# Helix packing and strand pairing in a minibinder for ketopantoate hydroxymethyltransferase

The target is ketopantoate hydroxymethyltransferase from Bacillales, possibly a single domain of it.

Target sequence: MIPTAFQSDIASFVESQIAKVQINGTFDITNFIVKSVVGNKVNMSYEIPFGSVAEVKTMALLKAGDQVISINDVYLPISSDTNITHTFTILEVG

Starting binder: EELRELFRRALEEIMDVLSNPEDSEEETLRKLEEVIRRYKERASDEEDEEFDELLEFIFDVALSLYLGGKGASKRFRVEEEFEFRKRGKKRSE

Predicted structure:
């Protein structure tokens, strides 16, 4: 069982590897409003501008060099500038 | 406290290995395995089972992040949550 203190160190490591968000495999967001660590969570906030995509179908976290950290199916029509609060949590499998 | 310092140093070395874009995948994996092996030898020499488990965990995380997996592995999983806030259109100030 990984102690809570080490979980934060691990989350900080993961946070350092996240370079950008990619929407629908085509639209990159590199400017994070929030990108920080609390406990075992990486907390992120970013904006999807109106006009960038008509709707979100996938959201991916990428490393530098465009290697994929994660990808999720997230269906959201974009009718205005939309702020995303995104939490990435690292959990030990017991 | 000594254990956490060692763990943080191991993480820094792993981060350095993974941050070199000029290395091939084979070279990166070789370097990653070497870093982990070196620290695991210290854990074995000192019979520190806690540090050995921490090293196994971070190795899985690092490998998953480097190879682009979902984060699900033998030792850890990832949960992601999204909250959306629509910013209403208002007259500019």
């Amino acid at each position: 069982m990984i102690p809570t203190a080490f979980q934060s160190d691990i989350a900080s490591f993961v946070e350092s590897q996240i370079a950008k968000v990619q929407i629908n495999g085509t639209f990159d967001i590199t400017n994070f409003i929030v990108k920080s660590v609390v406990g075992n969570k990486v907390n992120m906030s970013y904006e999807i501008p109106f006009g960038s995509v008509a709707e979100v179908k996938t959201m991916a976290l990428l490393k530098a060099g465009d290697q994929v950290i994660s990808i999720n199916d997230v269906y959201l029509p974009i009718s205005s500038d939309t702020n995303i609060t995104h939490t990435f949590t690292i959990l030990e499998v017991g | 406290e000594e254990l956490r310092e060692l763990f943080r140093r191991a993480l820094e070395e792993i981060m350095d290995v993974l941050s070199n874009p000029e290395d091939s995948e084979e070279e990166t994996l070789r370097k990653l395995e070497e870093v982990i092996r070196r620290y695991k030898e210290r854990a074995s020499d000192e019979e520190d089972e806690e540090f050995d488990e921490l090293l196994e965990f971070i190795f899985d995380v690092a490998l998953s992040l480097y190879l682009g997996g979902k984060g699900a592995s033998k030792r850890f999983r990832v949960e992601e949550e999204f909250e959306f806030r629509k910013r209403g259109k208002k007259r500019s100030e």

All structures and binding effects here are computed estimates that only experiments could confirm.

## The binder's helices and strand

Trial 1 makes the binder substitutions Leu11Arg, Leu18Phe, Glu53Phe and Gly68Ala, for a large predicted loss. In the starting design, which remains the baseline, both leucines of the first helix pack against target Phe13, and Leu11 also meets target Asp9. The other two positions only graze the target. The variant has no reliable pose, so its contacts are unknown, but a charge beside the aromatic ring is one plausible cost.

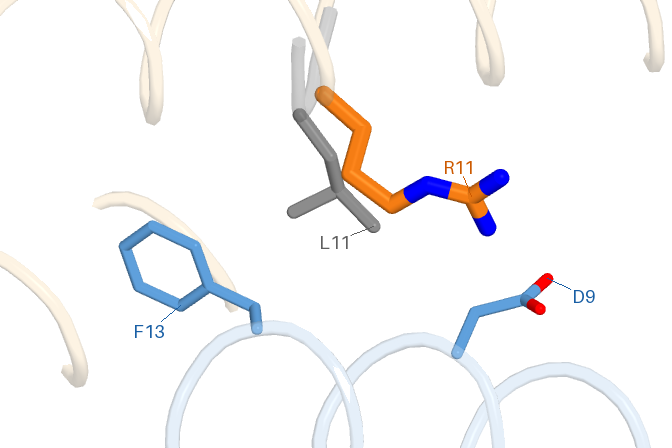
Leu11Arg, overlaid on the earlier pose near target Asp9 and Phe13, with the old side chain gray, the new one orange and target residues blue. Dashes in these pictures mark polar contacts in a single prediction; the text goes by what most predictions agree on, which may be fewer bonds.

Trial 2 combines Val61Trp, Lys70Val, Arg77Ile and Glu80His. The predicted effect is strongly negative, and again no dependable complex emerges. Binder Val61 lies against target Phe13, where tryptophan may not fit. On the binder's strand, Glu80 hydrogen-bonds to target Ser70, Asn72 and His86, a network that histidine may not reproduce.

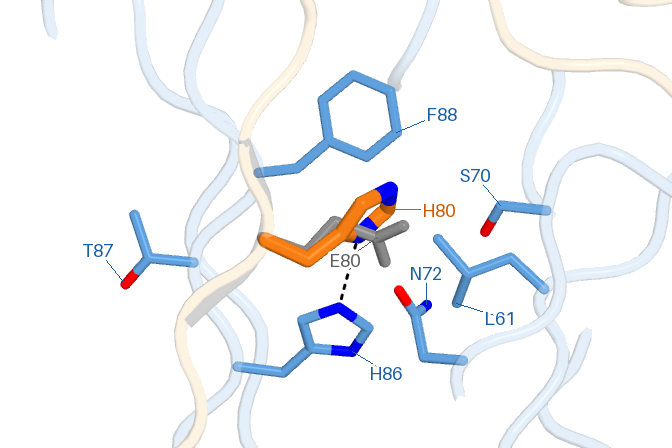
Glu80His beside target Ser70, Asn72, His86 and Phe88.

In trial 3, Arg77Ile, Val78Ala, Glu83Arg and Lys86Arg give a predicted loss. Binder positions 77 and 83 keep their backbone hydrogen bonds to target Leu91 and Thr85, while Arg86 trades packing on target Ser80 for a bond to the backbone of target Pro77. Binder Ala78 still touches target Phe88, though with less nonpolar surface to offer, and the first helix sheds some packing. Either change could contribute.

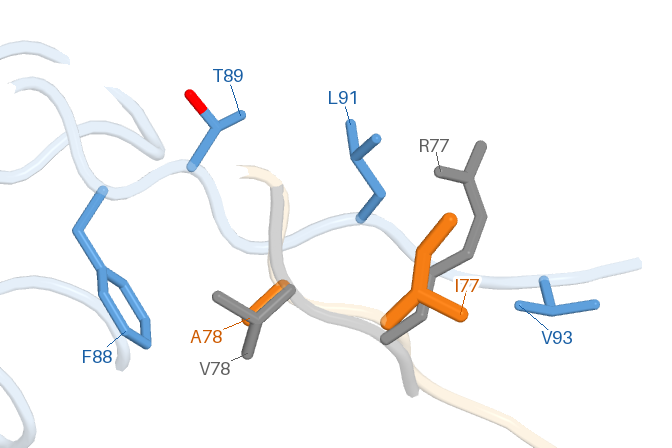
Arg77Ile and Val78Ala with target Phe88, Leu91 and Val93.

## Around target Leu76

Trial 4 pairs Met15Lys with Phe84Gln and yields a large predicted gain. Binder Lys15 keeps methionine's contact with target Phe13, presumably through its hydrocarbon stem, but loses target Ser16. Where binder Phe84 covers target Val74, Leu76 and Ile84, glutamine touches only Leu76. Reduced packing does not explain the gain, and neither substitution is tested alone. Both carry forward in the new baseline.

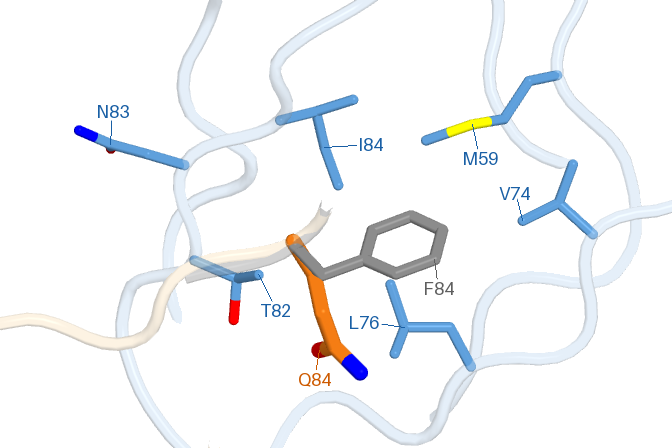
Phe84Gln near target Val74, Leu76 and Ile84.

Trial 5 introduces Phe7Leu, Arg77Lys, Gln84Val and Lys86Arg, and the predicted effect is negative. Binder Leu7 no longer reaches target Ile10 as the phenylalanine does. Binder Arg86 keeps the baseline lysine's bond to the target Pro77 backbone but gives up hydrogen bonding and packing with target Thr82. These losses may outweigh the contact that binder Val84 adds with target Ile84; position 77 keeps its partners.

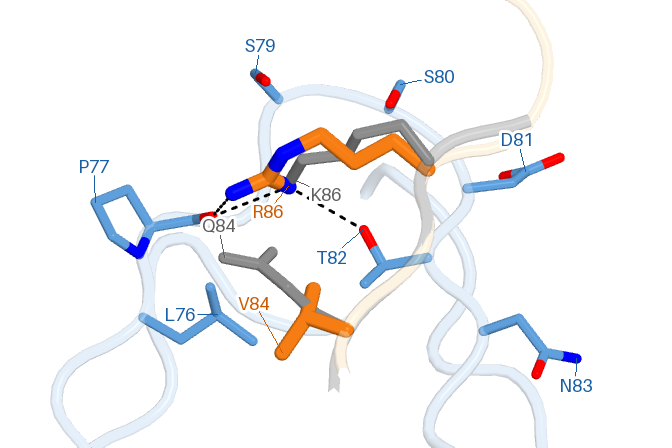
Lys86Arg and Gln84Val near target Leu76, Pro77 and Thr82.

## The polar patch and the loop before the strand

Lys70Pro and Glu80Ile, in trial 6, bring a predicted loss. Binder position 70 has no lasting target contact with either side chain. Binder Ile80 packs on target Met59, Asn72 and His86, but cannot make glutamate's hydrogen bonds. Leaving that polar patch without its partner is a likely cost, although proline could also constrain the binder's loop.

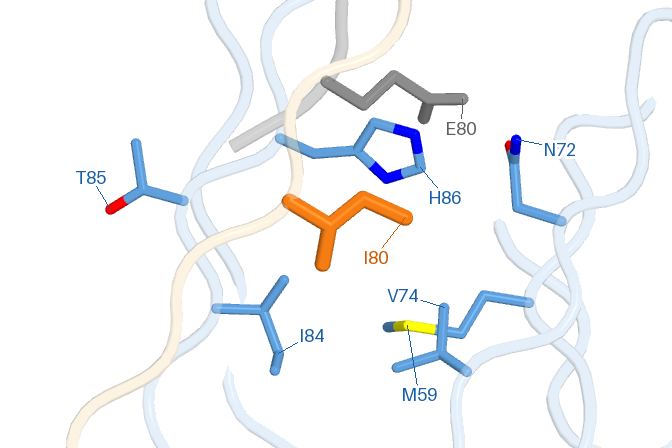
Glu80Ile near target Met59, Asn72 and His86, with the old binder overlaid on the new pose.

For Leu18Val and Arg75Asn in trial 7, the predicted effect is essentially neutral, and the baseline stays. Binder position 18 now only brushes the target with either residue. Binder Asn75 retains arginine's bond to target Val93, which joins two backbones and needs no particular side chain. Elsewhere, small contact gains accompany the loss of binder Leu65's packing on target Phe13.

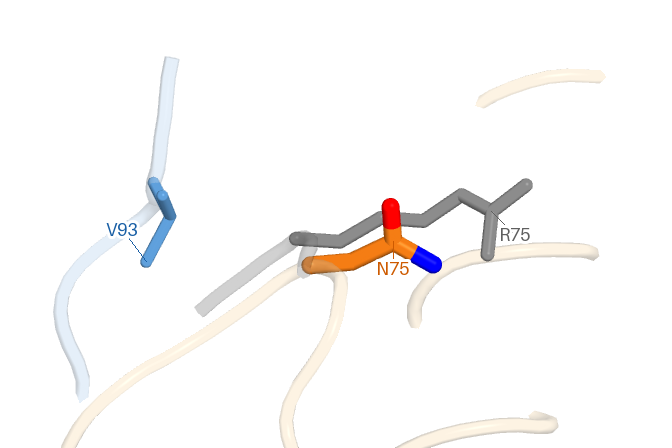
Arg75Asn beside target Val93.

Trial 8 joins Arg75Asn to Glu80Ile, with a predicted loss. The side-chain hydrogen bonds at binder position 80 vanish again, and the pose shifts. Binder Asn75 pairs with target Leu91 instead of Val93, while binder Arg77 and Glu79 lose their backbone bonds, and Arg77 approaches the like charge of target Lys41. Since the pairing survives Arg75Asn in trial 7, isoleucine is the likelier cause.

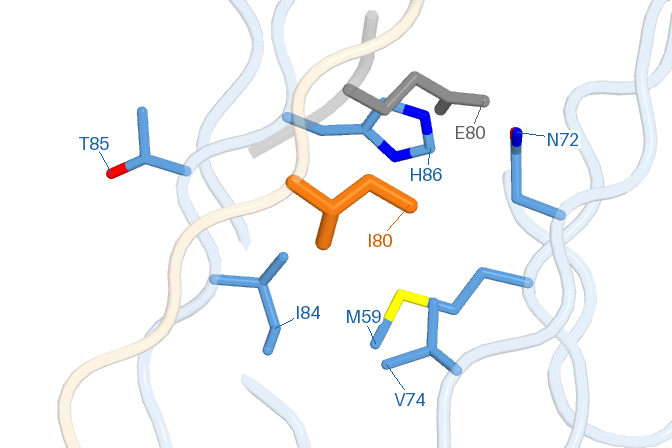
Glu80Ile by target Met59, Asn72 and His86, with the old binder superposed on the new pose.

## The target helix and the neighboring strands

Trial 9 tests Leu3Phe, Arg4Met, Phe76Trp and Gln84Asn; the result is a large predicted loss. Binder Met4 preserves packing on target Ala5 and Phe6 but, being uncharged, loses arginine's salt bridge to target Asp9. This is the clearest visible cost, though not an isolated one. Binder Phe3 only skims target Phe6, while Trp76 and Asn84 add packing on target Ile90 and Thr82, respectively.

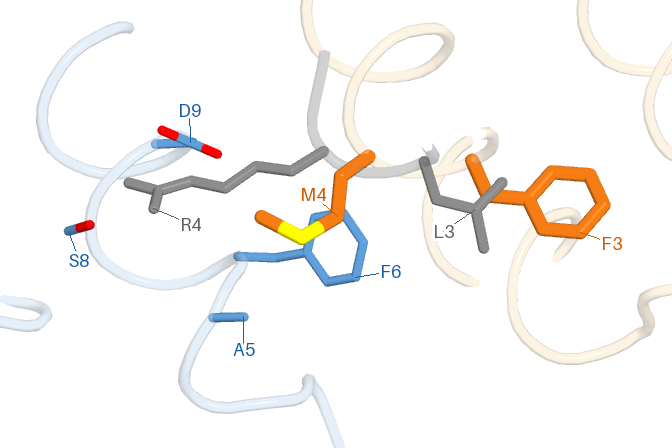
Arg4Met and Leu3Phe facing target Ala5, Phe6 and Asp9.

With Leu65Met, Gly68Lys, Val78Ala and Glu80Pro in trial 10, the predicted effect is strongly negative. The variant cannot be placed with confidence. In the baseline, binder Leu65 rests on target Phe13, Val14 and Gln17, and Val78 on target Phe88. Proline at binder position 80 is a plausible culprit, since it removes the carboxylate and suits the middle of a strand poorly.

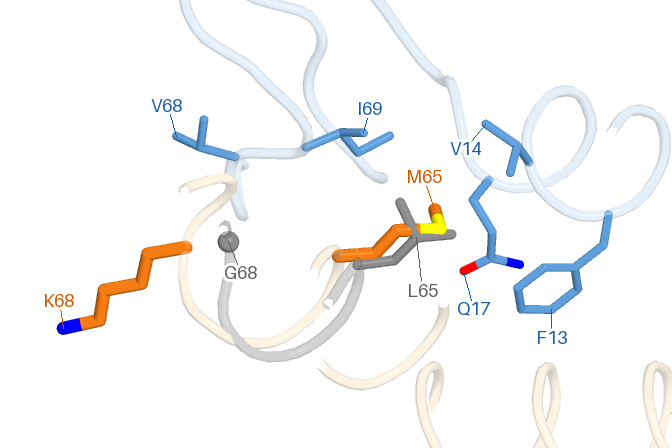
Leu65Met and Gly68Lys near target Phe13, Val14, Gln17 and Val68.

Trial 11, Arg75His with Glu80Asp, produces a predicted loss. Binder His75 keeps the backbone bond to target Val93, and Asp80 still hydrogen-bonds to target Ser70, Asn72 and His86. The contacts leave the outcome unexplained. The shorter acid may reach its partners with poorer geometry, or the histidine may be responsible.

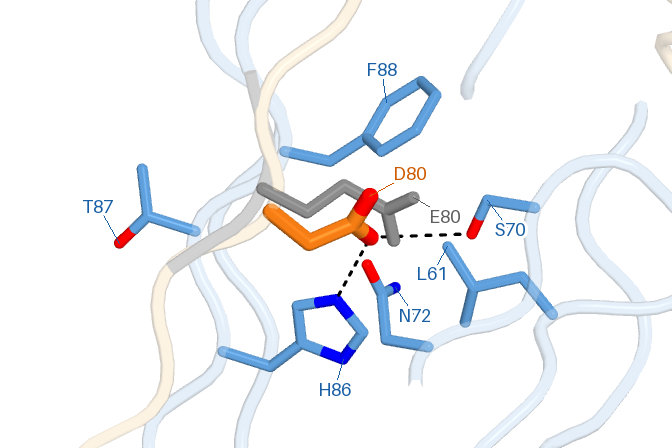
Glu80Asp among target Ser70, Asn72, His86 and Phe88.

A large predicted loss follows Ile58Arg and Gln84Val in trial 12, with no trustworthy pose. Binder Ile58, on the third helix, packs against target Ile10 and Phe13, a nonpolar surface that offers a charge little compensation. Because the Val84 variant of trial 5 still docks, arginine is the stronger suspect.

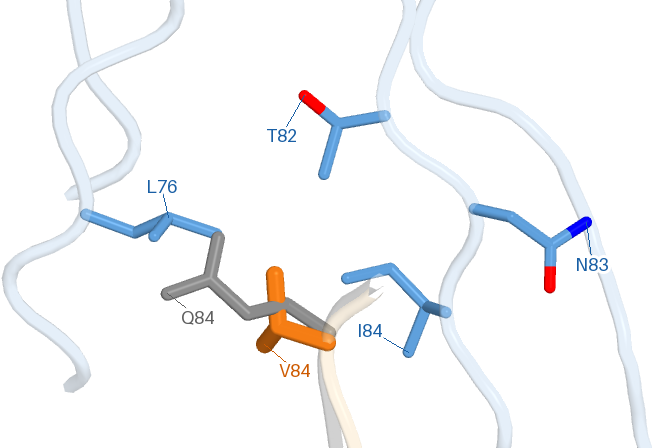
Gln84Val near target Leu76, Thr82 and Ile84.

Trial 13 applies Arg8Asp, Leu65Trp, Gly68Gln and Phe76Tyr, and the predicted effect is strongly negative. No convincing pose remains to inspect. Binder Arg8 forms a salt bridge with target Asp9 in the baseline, so aspartate could turn attraction into repulsion. Tryptophan at binder position 65 may also crowd target Phe13 and Val14.

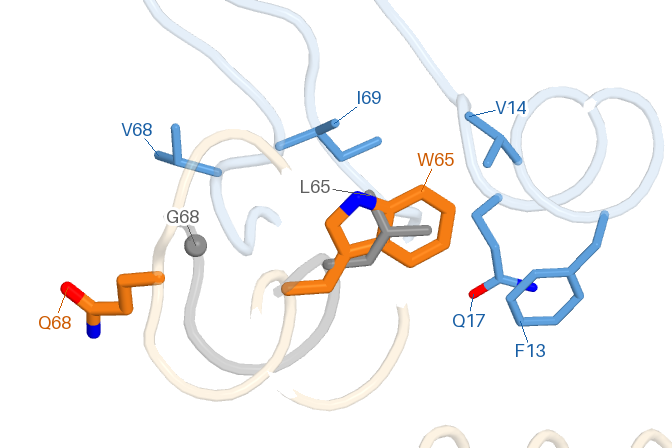
Leu65Trp and Gly68Gln by target Phe13, Val14, Gln17 and Val68.

Arg4Thr, Lys15Arg, Ala62Gln and Gln84Ile make up trial 14, a large predicted loss that leaves the binding mode uncertain. Threonine cannot maintain binder Arg4's salt bridge to target Asp9. Binder Ala62 sits against target Phe13, where a longer, polar glutamine may lack room. The individual effects cannot be separated.

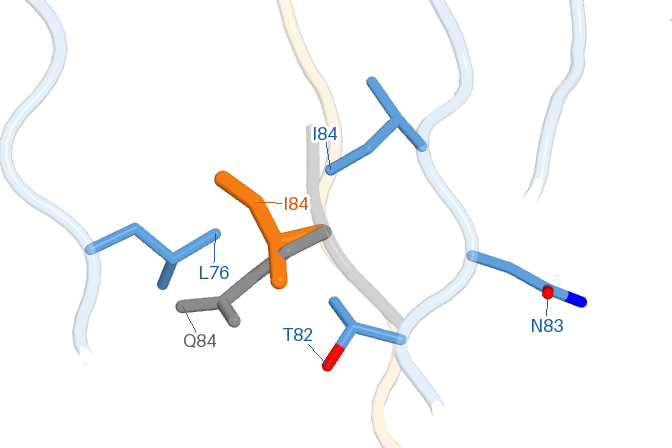
Gln84Ile near target Leu76, Thr82 and Ile84.

In trial 15, Phe7His, Arg8Lys, Ala62Phe and Leu65Gln have a strongly negative predicted effect. Without a secure pose, only the old contacts offer clues. Binder Phe7 packs on target Phe6, Asp9 and Ile10, and binder Ala62 and Leu65 both meet target Phe13. Making positions 7 and 65 more polar while enlarging 62 probably spoils this largely hydrophobic fit.

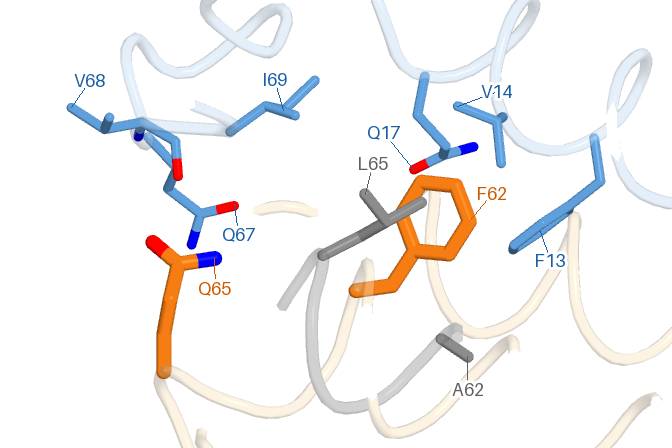
Leu65Gln and Ala62Phe, overlaid on the earlier pose near target Phe13, Val14 and Gln17.

## Beside target Met59 and Asn72

Trial 16 makes Glu81Gln, Phe82Leu, Gln84Leu and Arg85Thr, giving a predicted loss. Binder positions 81 and 85 keep their backbone bonds, and Leu84 adds packing on target Thr82. Binder Leu82 retains target Met59 and His86 and picks up target Ile84, but loses the phenylalanine's contacts with target Asn72 and Val74. An aromatic ring may span this surface better.

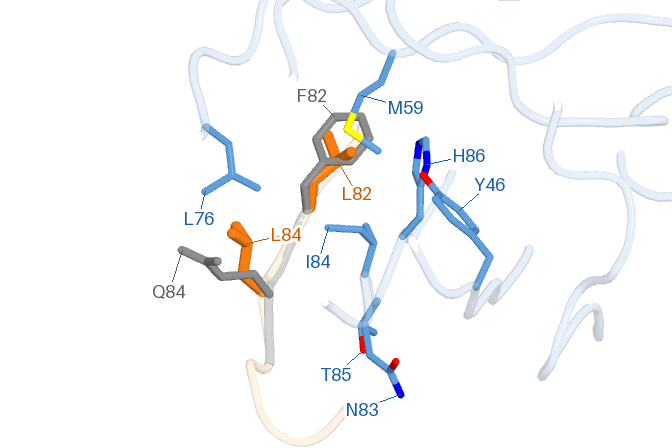
Phe82Leu and Gln84Leu near target Met59, Leu76, Ile84 and His86.

The predicted effect of Ile58Leu, Glu80Ile, Glu81Arg and Phe82Tyr in trial 17 is negative. The pose shifts: binder Arg81 pairs with target Thr85 instead of Thr87, and Tyr82 moves to target Leu76. Binder Leu58 has no stable target contact, and Val61 and Ala62 leave target Phe13. The slipped strand recalls trial 8, which also replaces the hydrogen-bonding Glu80 with isoleucine.

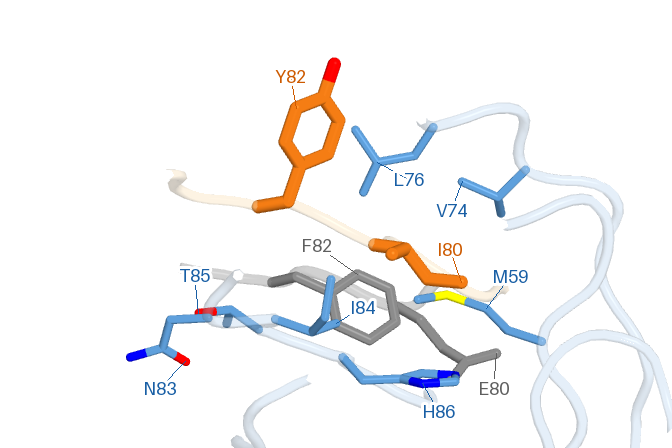
Glu80Ile and Phe82Tyr near target Met59, Leu76 and His86, with the old binder overlaid on the new pose.

Trial 18 combines Phe51Leu, Arg75Asn, Glu81Arg and Phe82Tyr for a predicted gain. With binder Glu80 and Ile58 in place, Asn75 and Arg81 keep the backbone bonds to target Val93 and Thr87. Binder Tyr82 preserves packing on target Met59, Val74 and His86 and adds a hydrogen bond to target Asn72. Its hydroxyl is a plausible source of the gain, although binder position 51, which makes no steady target contact, could act indirectly. All four substitutions are kept.

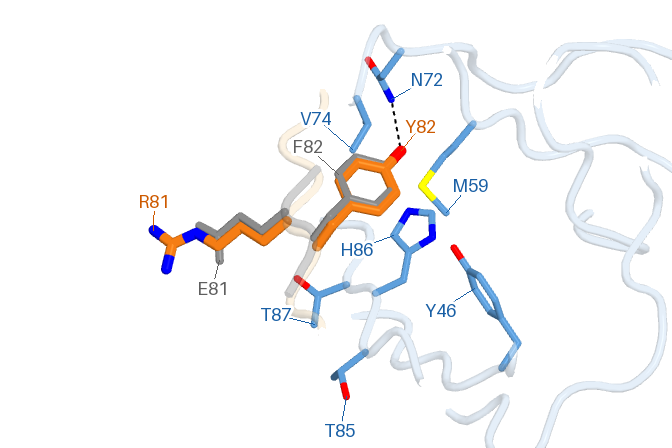
Phe82Tyr and Glu81Arg with target Met59, Asn72, Val74, His86 and Thr87.

## The complex as a whole

The best design is that of trial 18, carrying Met15Lys, Phe51Leu, Arg75Asn, Glu81Arg, Phe82Tyr and Phe84Gln. It shows a large predicted gain over the start, and its interface is modelled with confidence.

Final binder: EELRELFRRALEEIKDVLSNPEDSEEETLRKLEEVIRRYKERASDEEDEELDELLEFIFDVALSLYLGGKGASKNFRVEERYEQRKRGKKRSE

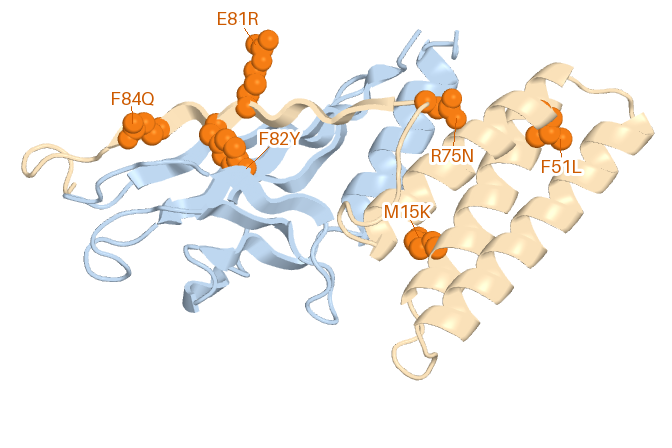
The final complex, with the target pale blue, the binder pale orange and side chains that differ from the start as orange spheres.

## What the target wants from a binder

Because substitutions are always tested in groups, preferences at single positions are inferences. Against target Phe6, Ile10 and Phe13, the predictions favor a closely fitted nonpolar face: binder Phe7, Leu11, Ile14, Leu54, Phe57, Ile58, Val61 and Leu65, with a small Ala62. Charge or added bulk at binder positions 11, 58, 61, 62 and 65 is best avoided. Binder Arg4 and Arg8 supply positive partners for target Asp9.

Along the target strand from Asn83 to Leu91, the predictions favor backbone pairing held in register by the odd-numbered binder positions 77 to 85. The intervening side chains add complementary chemistry: Val78 against target Phe88, glutamate at 80 for target Ser70, Asn72 and His86, tyrosine at 82 to pack and hydrogen-bond, and Lys86 for target Pro77 and Thr82. Glutamine is the favored residue at binder position 84, though its contacts do not show why. The predictions disfavor every tested replacement of binder Glu80, and they do not reward extra hydrophobic contact for its own sake.